Mutating a nanobody against an archaeal Pcc1-like subunit

An aspartate sits on a helix of the target, with a valine beside it and another aspartate one turn further on. The target is the Pcc1-like subunit of the KEOPS complex from Halobacteriales, and the site spans this helix and a neighbouring strand. All structures and binding effects described here were computed, and none was measured.

Target sequence: MSPDGHGDADADAGVAAPADRFPHETVLDLSCDDPEAAALVATSLRQDVSRIDGGRSTAAVAREGTTVQVTIRAADLTALRAGLNTWTSLVDVADRTRRAALD

Starting nanobody (VHH) sequence: QVQLVESGGGLVQAGGSLRLSCAASGFTDSIKNMGWYRQAPGKEREFVAAIFSGSNIKYYADSVKGRFTISRDNAKNTVYLQMNSLKPEDTAVYYCAVRLGSSIFNSDDADYWGQGTQVTVSS

Residues were numbered sequentially along each chain, with no antibody numbering scheme. Each trial mutated the working design, meaning the best so far, and was compared with it.

Trial 1. Ser103 to Val and Phe105 to Tyr changed CDR3 of the starting nanobody, which had no reliable placement on the target and so no assignable contacts. The predicted consequence for complex formation was a large gain. Val103 lay against target Leu84, Asn85 and Thr88, with a backbone hydrogen bond to Asn85, while Tyr105 rested on target Leu80 and Leu84. Valine probably suited this leucine-rich helix face better than the small, polar serine, though the mutations could not be credited separately. This became the working design.

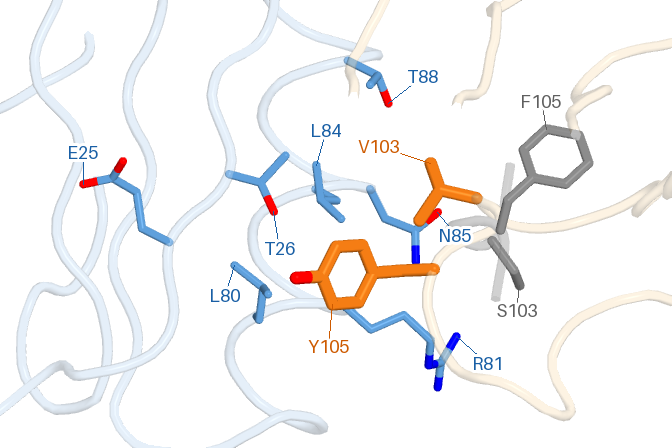
Ser103 to Val and Phe105 to Tyr near target Leu80, Leu84, Asn85 and Thr88, with old side chains gray, new ones orange and target residues blue. The close-ups each come from a single predicted structure, whose polar contacts are dashed; some don't hold up in repeat predictions, and the text doesn't count them.

Trial 2. Gly54 to Ser and Lys58 to Arg were made in CDR2. Gly54 had grazed target Asp92 and Arg96, and Lys58 had hydrogen-bonded to target Asp29, backbone to backbone. Predicted binding rose. Arg58 kept that bond, leaned on Asp29 and hydrogen-bonded to target Ser31, perhaps thanks to its broader guanidinium group. Ser54 made no lasting contact. Binder Ser53 gained a hydrogen bond to target Asp92 as Ser55 lost its backbone bond there, and framework Lys65 formed a salt bridge with target Glu25. Both mutations were carried forward.

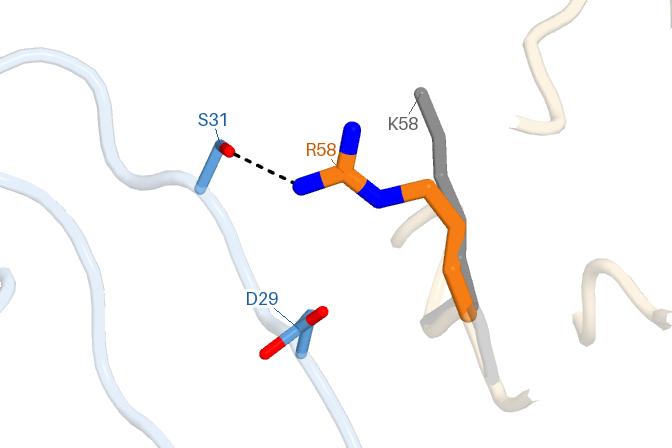
Lys58 to Arg beside target Asp29 and Ser31.

Trial 3. Ile57 to Val shortened a CDR2 side chain lying on target Leu28, Val91 and Asp92, and Arg58 to Lys restored the original residue opposite target Asp29 and Ser31. Modelled recognition of the target was poorer. Val57 no longer reached Asp92, although binder Ser55 now pressed against it, and Lys58 retained only the backbone bond. The smaller side chains probably covered the junction of strand and helix less fully. The working design stayed as it was.

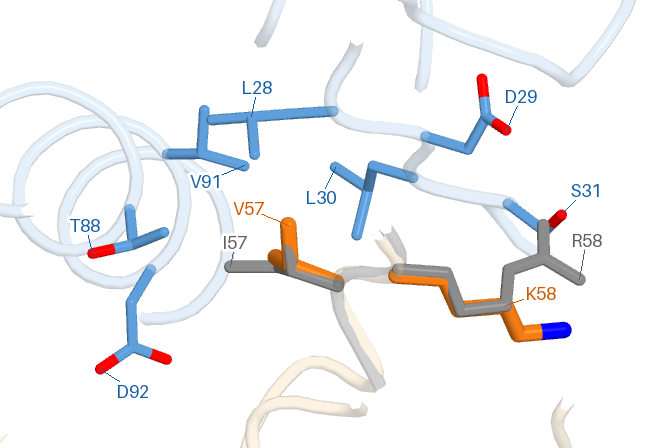
Ile57 to Val and Arg58 to Lys near target Leu28, Asp29, Ser31, Val91 and Asp92.

Trial 4. Phe52 to His replaced a CDR2 ring resting on target Thr88 and Asp92, and Tyr105 to Gln replaced the ring on target Leu80 and Leu84. The pair made for a much worse binder in the prediction. His52 only brushed Thr88, and Gln105 moved to target Arg81. New hydrogen bonds appeared along the strand and at Thr88, but binder Ser53 and Ser55 lost theirs to the helix aspartates. A polar amide was probably poor cover for leucines. Neither mutation was kept.

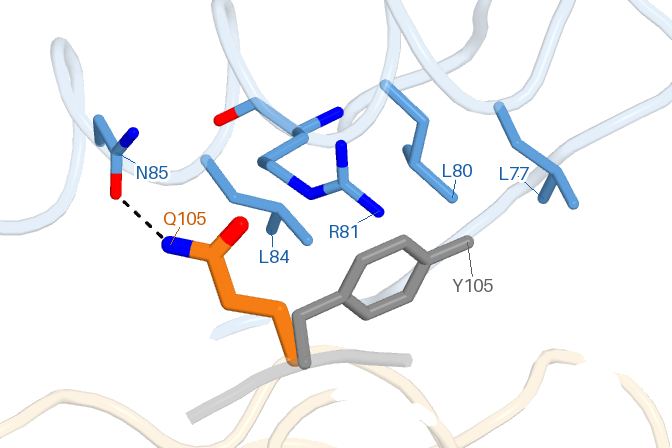
Tyr105 to Gln near target Leu80, Arg81 and Leu84.

Trial 5. Ser53 to Arg and Asn56 to Gln altered CDR2, where Ser53 had hydrogen-bonded to target Asp92 and Asn56 had skimmed target Asp29. The computed effect on complex formation was a loss. Despite its complementary charge, Arg53 found no stable partner. Gln56 made a backbone bond with target Ser31, and binder Ser54 took up bonding to Asp92, while Ser55 no longer lay against target Asp95. A short hydroxyl side chain seemed better placed at 53 than a long cation. The variant was set aside.

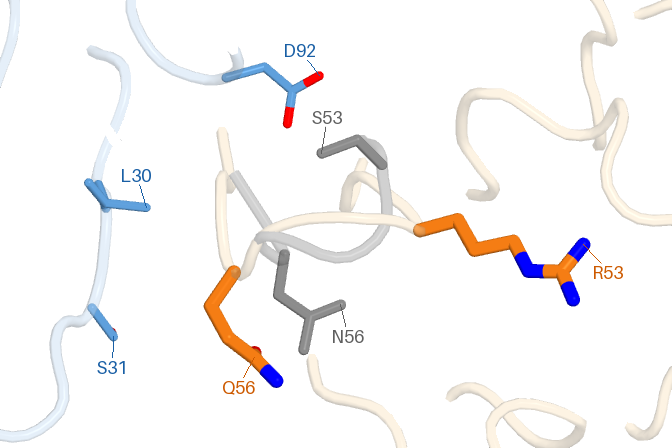
Asn56 to Gln and Ser53 to Arg near target Leu30, Ser31 and Asp92.

Trial 6. Arg58 to Phe and Tyr105 to Leu exchanged the residues contacting target Asp29 and Ser31, and target Leu80 and Leu84, respectively. Predicted binding dropped sharply. Phe58 held on to Asp29, but its ring could not hydrogen-bond to Ser31. Leu105 traded Leu80 for target Arg81. Binder Ser55 left target Asp95 and Tyr59 left Leu84, despite new backbone bonds elsewhere. Hydrophobicity alone apparently did not replace tyrosine's long, flat shape, though Phe58 may have contributed. The working design was retained.

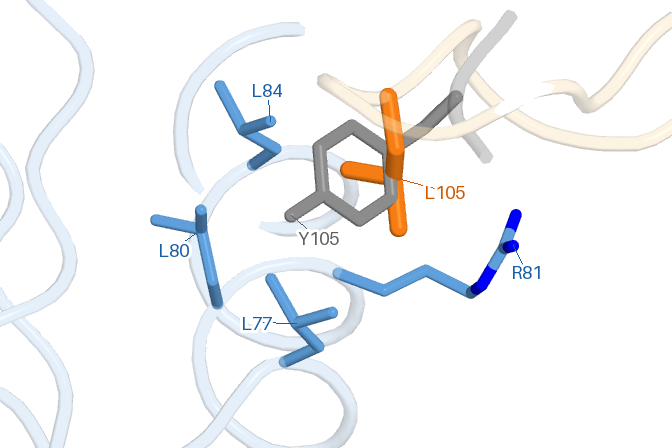
Tyr105 to Leu among target Leu77, Leu80, Arg81 and Leu84.

Trial 7. Val103 to Tyr and Tyr105 to Leu reshaped the CDR3 patch covering target Leu80, Leu84, Asn85 and Thr88. In this variant, predicted recognition was poorer. Tyr103 made only glancing contact with Asn85, and Leu105 touched only Leu84. Binder Asp109 lost its salt bridge with target Arg81, while binder Arg99 moved away from that like charge. A ring at 103 was probably too bulky to sit where valine had. The mutations were dropped.

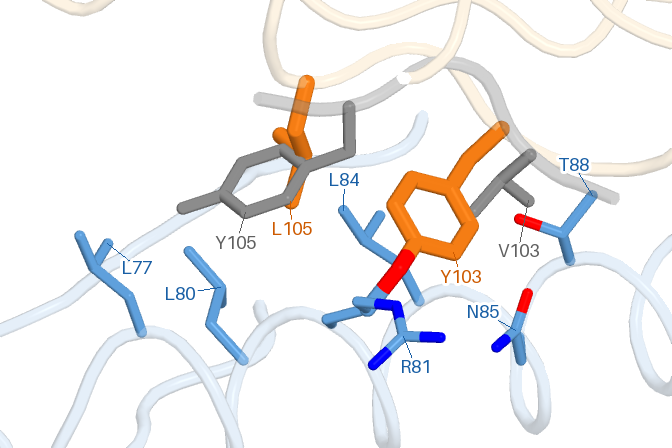
Val103 to Tyr and Tyr105 to Leu near target Leu80, Leu84, Asn85 and Thr88.

Trial 8. Ser53 to Lys replaced a hydrogen-bond donor to target Asp92, and Ile57 to Met replaced the branched side chain on target Leu28, Val91 and Asp92. The result was a far worse binder by computation. Lys53, like arginine earlier, settled on nothing. Met57 kept Val91 but shifted to target Leu30 and Thr88, and binder Ser55 lost its hold on Asp92 and Asp95. The longer side chains may have displaced the loop from the aspartates. Neither was carried forward.

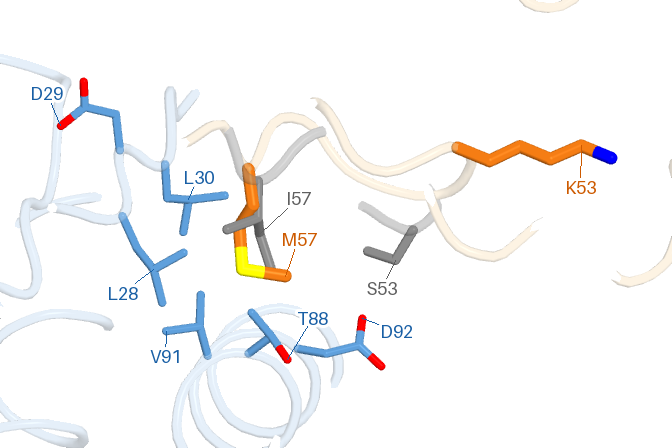
Ile57 to Met and Ser53 to Lys near target Leu28, Leu30, Thr88, Val91 and Asp92.

Trial 9. Arg99 to Tyr removed a CDR3 positive charge close to target Arg81, and Val103 to Arg introduced one against target Leu84, Asn85 and Thr88. The predicted consequence was a large loss in complex formation. The nanobody could no longer be placed reliably. Any relief of repulsion may have been outweighed by putting a long, charged side chain in valine's compact seat. The working design did not change.

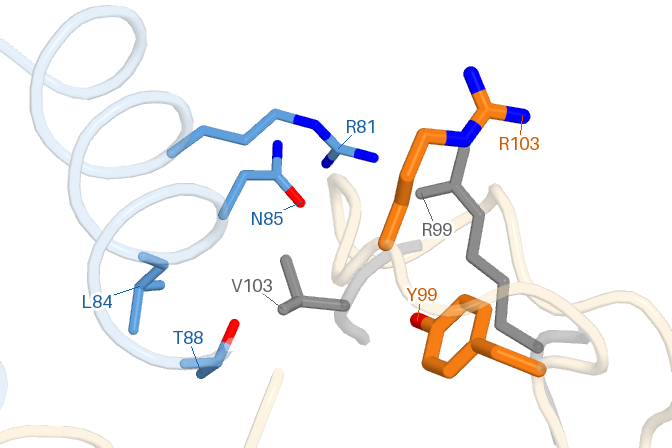
Val103 to Arg and Arg99 to Tyr laid onto the earlier design's pose, near target Arg81, Leu84, Asn85 and Thr88.

Trial 10. Ser55 to Asn changed the CDR2 residue hydrogen-bonded to target Asp92 and Asp95, and Asp109 to Gln neutralized the CDR3 partner of target Arg81. Modelled binding fell steeply. Asn55 preserved the hydrogen bonds and also reached target Leu30, and binder Ser54 bonded to target Arg96. Gln109 hardly met Arg81, from which binder Arg99 also withdrew. The missing salt bridge was the likelier cause, although it was not tested alone. The variant was discarded.

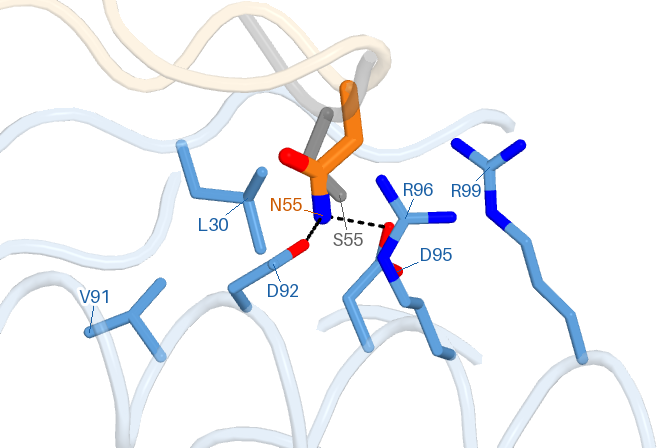
Ser55 to Asn near target Leu30, Asp92, Asp95 and Arg96.

Trial 11. Phe52 to Ile and Tyr105 to Pro replaced the rings lying on target Thr88 and Asp92, and on target Leu80 and Leu84. Predicted recognition was much poorer, and no dependable pose emerged. Proline lacks tyrosine's reach and restricts the backbone, so it may have distorted CDR3, but this pair alone could not separate the effects. The working design stood.

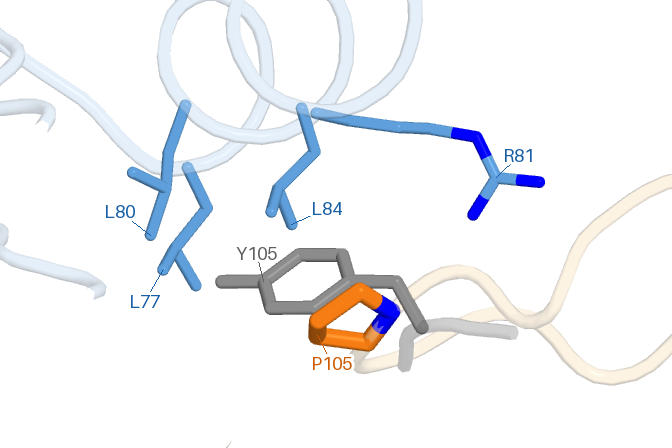
Tyr105 to Pro laid onto the earlier design's pose, near target Leu80, Arg81 and Leu84.

Trial 12. Arg99 to Phe and Val103 to His put rings at the binder position near target Arg81 and the one against target Leu84, Asn85 and Thr88. They made for a much weaker predicted binder, with no trustworthy placement. Histidine, like tyrosine and arginine, may have been too large or polar for position 103, though losing binder Arg99 could also have mattered. Neither mutation was adopted.

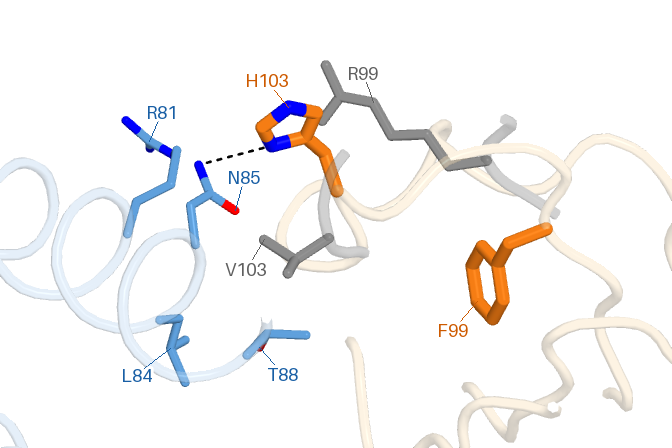
Val103 to His and Arg99 to Phe near target Arg81, Leu84, Asn85 and Thr88.

Trial 13. Ser55 to Arg changed the residue bridging target Asp92 and Asp95, and Val103 to Tyr changed the one on target Leu84, Asn85 and Thr88. Computed complex formation suffered a large loss, and the pose became uncertain. Tyr103 had still allowed a pose in trial 7, so arginine may have crowded position 55 despite the acidic surroundings. The working design was kept.

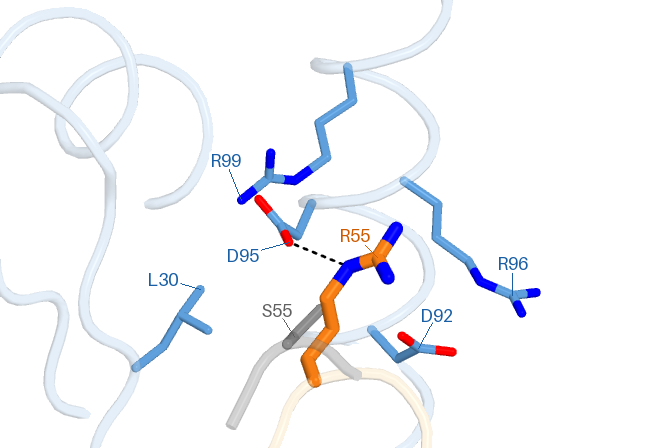
Ser55 to Arg near target Asp92, Asp95 and Arg96.

Trial 14. Arg58 to His and Tyr59 to Phe changed adjacent CDR2 residues. Arg58 had engaged target Asp29 and Ser31, and Tyr59 had spanned target Thr26, Leu28 and Leu84. Predicted binding dropped a long way. His58 kept the backbone bond and lay against Asp29 and Ser31 without hydrogen-bonding to the serine. Phe59, lacking the hydroxyl, no longer reached Leu84. These modest changes did not fully explain so large a loss. The pair was rejected.

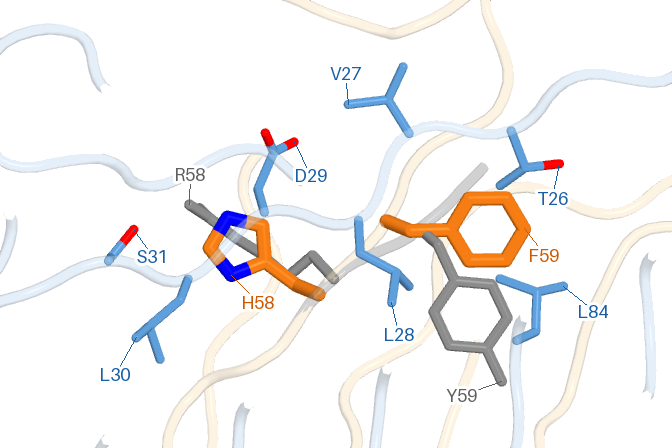
Arg58 to His and Tyr59 to Phe near target Thr26, Leu28, Asp29, Ser31 and Leu84.

Trial 15. Phe52 to Ile replaced the ring on target Thr88 and Asp92, and Ser102 to Gly removed a CDR3 side chain at a position hydrogen-bonded to target Asn85. Modelled recognition was better. Ile52 only brushed Thr88 and Gly102 had no persistent contact, but binder Ser53 now nestled against Asp92. The contacts did not readily explain the gain, although smaller residues may have let the loops settle closer. Ile52's presence here also pointed to proline as the main problem in trial 11. This became the working design.

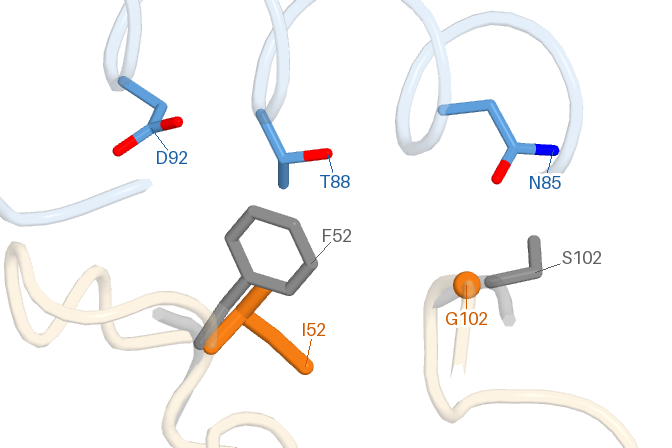
Phe52 to Ile and Ser102 to Gly near target Asn85, Thr88 and Asp92.

Trial 16. Arg58 to His changed a residue now holding target Asp29 only through the backbone, and Tyr105 to Leu changed the ring on target Leu80 and Leu84. The combination gave a far worse binder in the model. His58 added contact with Asp29, and Leu105 touched Arg81 as well as the leucines. However, binder Ser53 left target Asp92, and Ser55 lost its hydrogen bond to target Asp95. Local gains seemingly came at the cost of CDR2's fit on the helix. Neither mutation was kept.

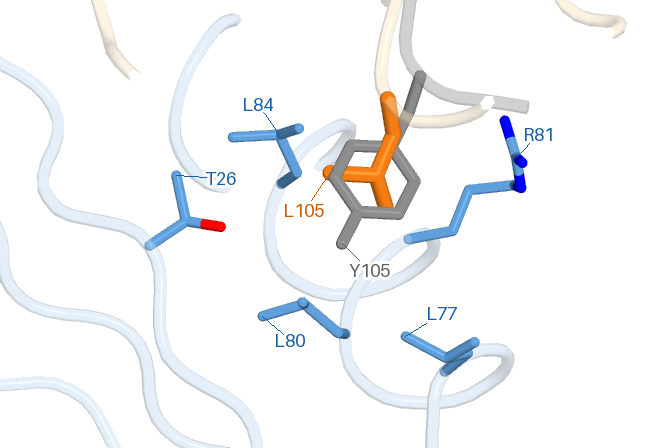
Tyr105 to Leu near target Leu80, Arg81 and Leu84.

Trial 17. Ile57 to Glu put a charge where the binder lay on target Leu28, Thr88, Val91 and Asp92, and Tyr105 to Trp enlarged the ring on target Leu80 and Leu84. The predicted effect on complex formation was a large loss, with no convincing pose. A carboxylate among nonpolar residues and beside Asp92 was probably unfavorable, which left tryptophan's own effect unknown. The working design remained.

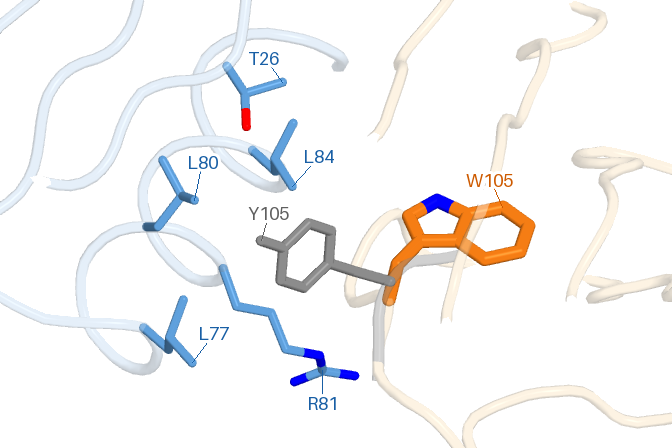
Tyr105 to Trp laid onto the earlier design's pose, near target Leu80, Arg81 and Leu84.

Trial 18. Ser53 to Thr added a methyl group to a residue bonded closely to target Asp92, and Tyr105 to Leu changed the cover over target Leu80 and Leu84. Computed binding fell markedly. Thr53 made no stable contact, and binder Ser55 lost Asp92 and Asp95, while Lys65 gained contact with target Val27. Leu105 lay on Leu80 and Arg81. Even slight branching may have been too much at 53, but Leu105 had accompanied similar CDR2 losses before. The variant was not adopted.

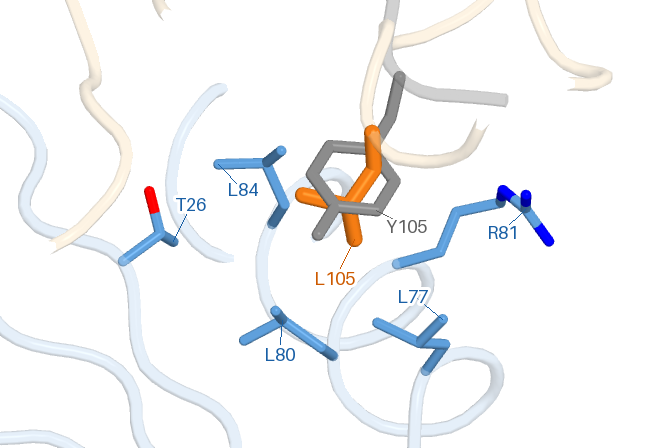
Tyr105 to Leu beside target Leu77, Leu80, Arg81 and Leu84.

Trial 19. Ser54 to Asp charged a CDR2 position that had skimmed target Asp92, and Tyr105 to Gly removed the side chain on target Leu80 and Leu84. Predicted recognition was much poorer. Asp54 formed a salt bridge with target Arg96, but Gly105 scarcely touched Leu84. Binder Ser53 lost Asp92, and Ser55 lost its hydrogen bond to target Asp95. The new ion pair probably could not offset uncovered leucines and a loosened CDR2. The working design was unchanged.

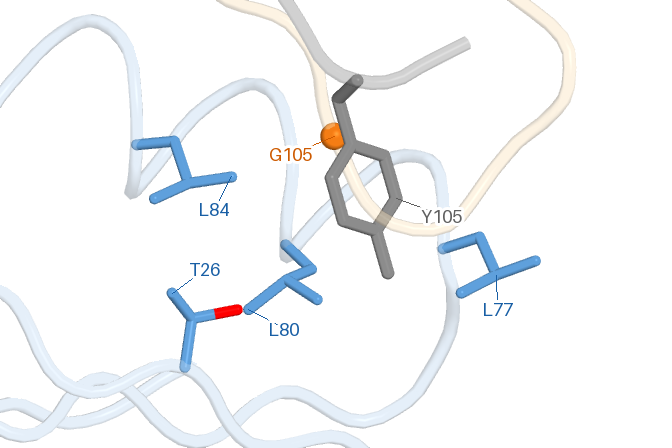
Tyr105 to Gly near target Leu77, Leu80 and Leu84.

The best design overall came from trial 15 and carried Phe52 to Ile, Gly54 to Ser, Lys58 to Arg, Ser102 to Gly, Ser103 to Val and Phe105 to Tyr. It was predicted to bind far better than the starting nanobody, with a confidently modelled interface.

Final sequence: QVQLVESGGGLVQAGGSLRLSCAASGFTDSIKNMGWYRQAPGKEREFVAAIISSSNIRYYADSVKGRFTISRDNAKNTVYLQMNSLKPEDTAVYYCAVRLGGVIYNSDDADYWGQGTQVTVSS

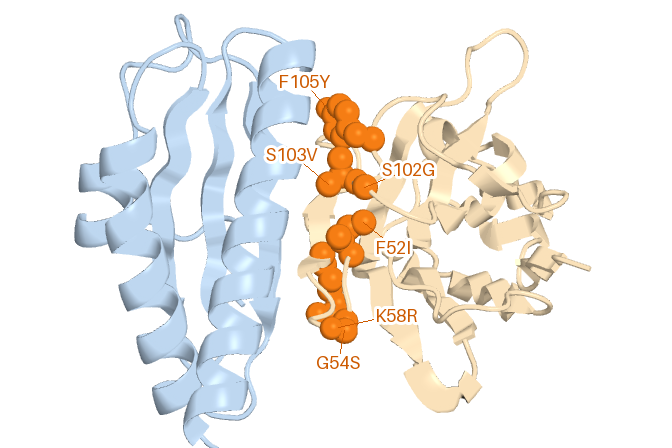
The final complex, with the target pale blue, the binder pale orange and side chains that differ from the start as orange spheres.

The predictions favored a binder that held both helix and strand, though the paired mutations left each position's role an inference. In CDR3 they favored compact, nonpolar Val103 against target Leu84, Asn85 and Thr88, the Tyr105 ring over target Leu80 and Leu84, and acidic Asp109 opposite target Arg81. In CDR2 they favored small hydroxyl side chains at 53 and 55 for target Asp92 and Asp95, with hydrophobic Ile57 between target Leu28 and Val91. Binder Arg58 paired its backbone with target Asp29, Tyr59 reached from the strand to target Leu84, and framework Lys65 met target Glu25.

The predictions disfavored variants with long cations at binder positions 53 or 55, bulky residues at 103, a charge at 57, a neutral residue at 109, or any tested replacement for Tyr105. They favored keeping the close fit of these small polar and hydrophobic side chains over adding contacts elsewhere.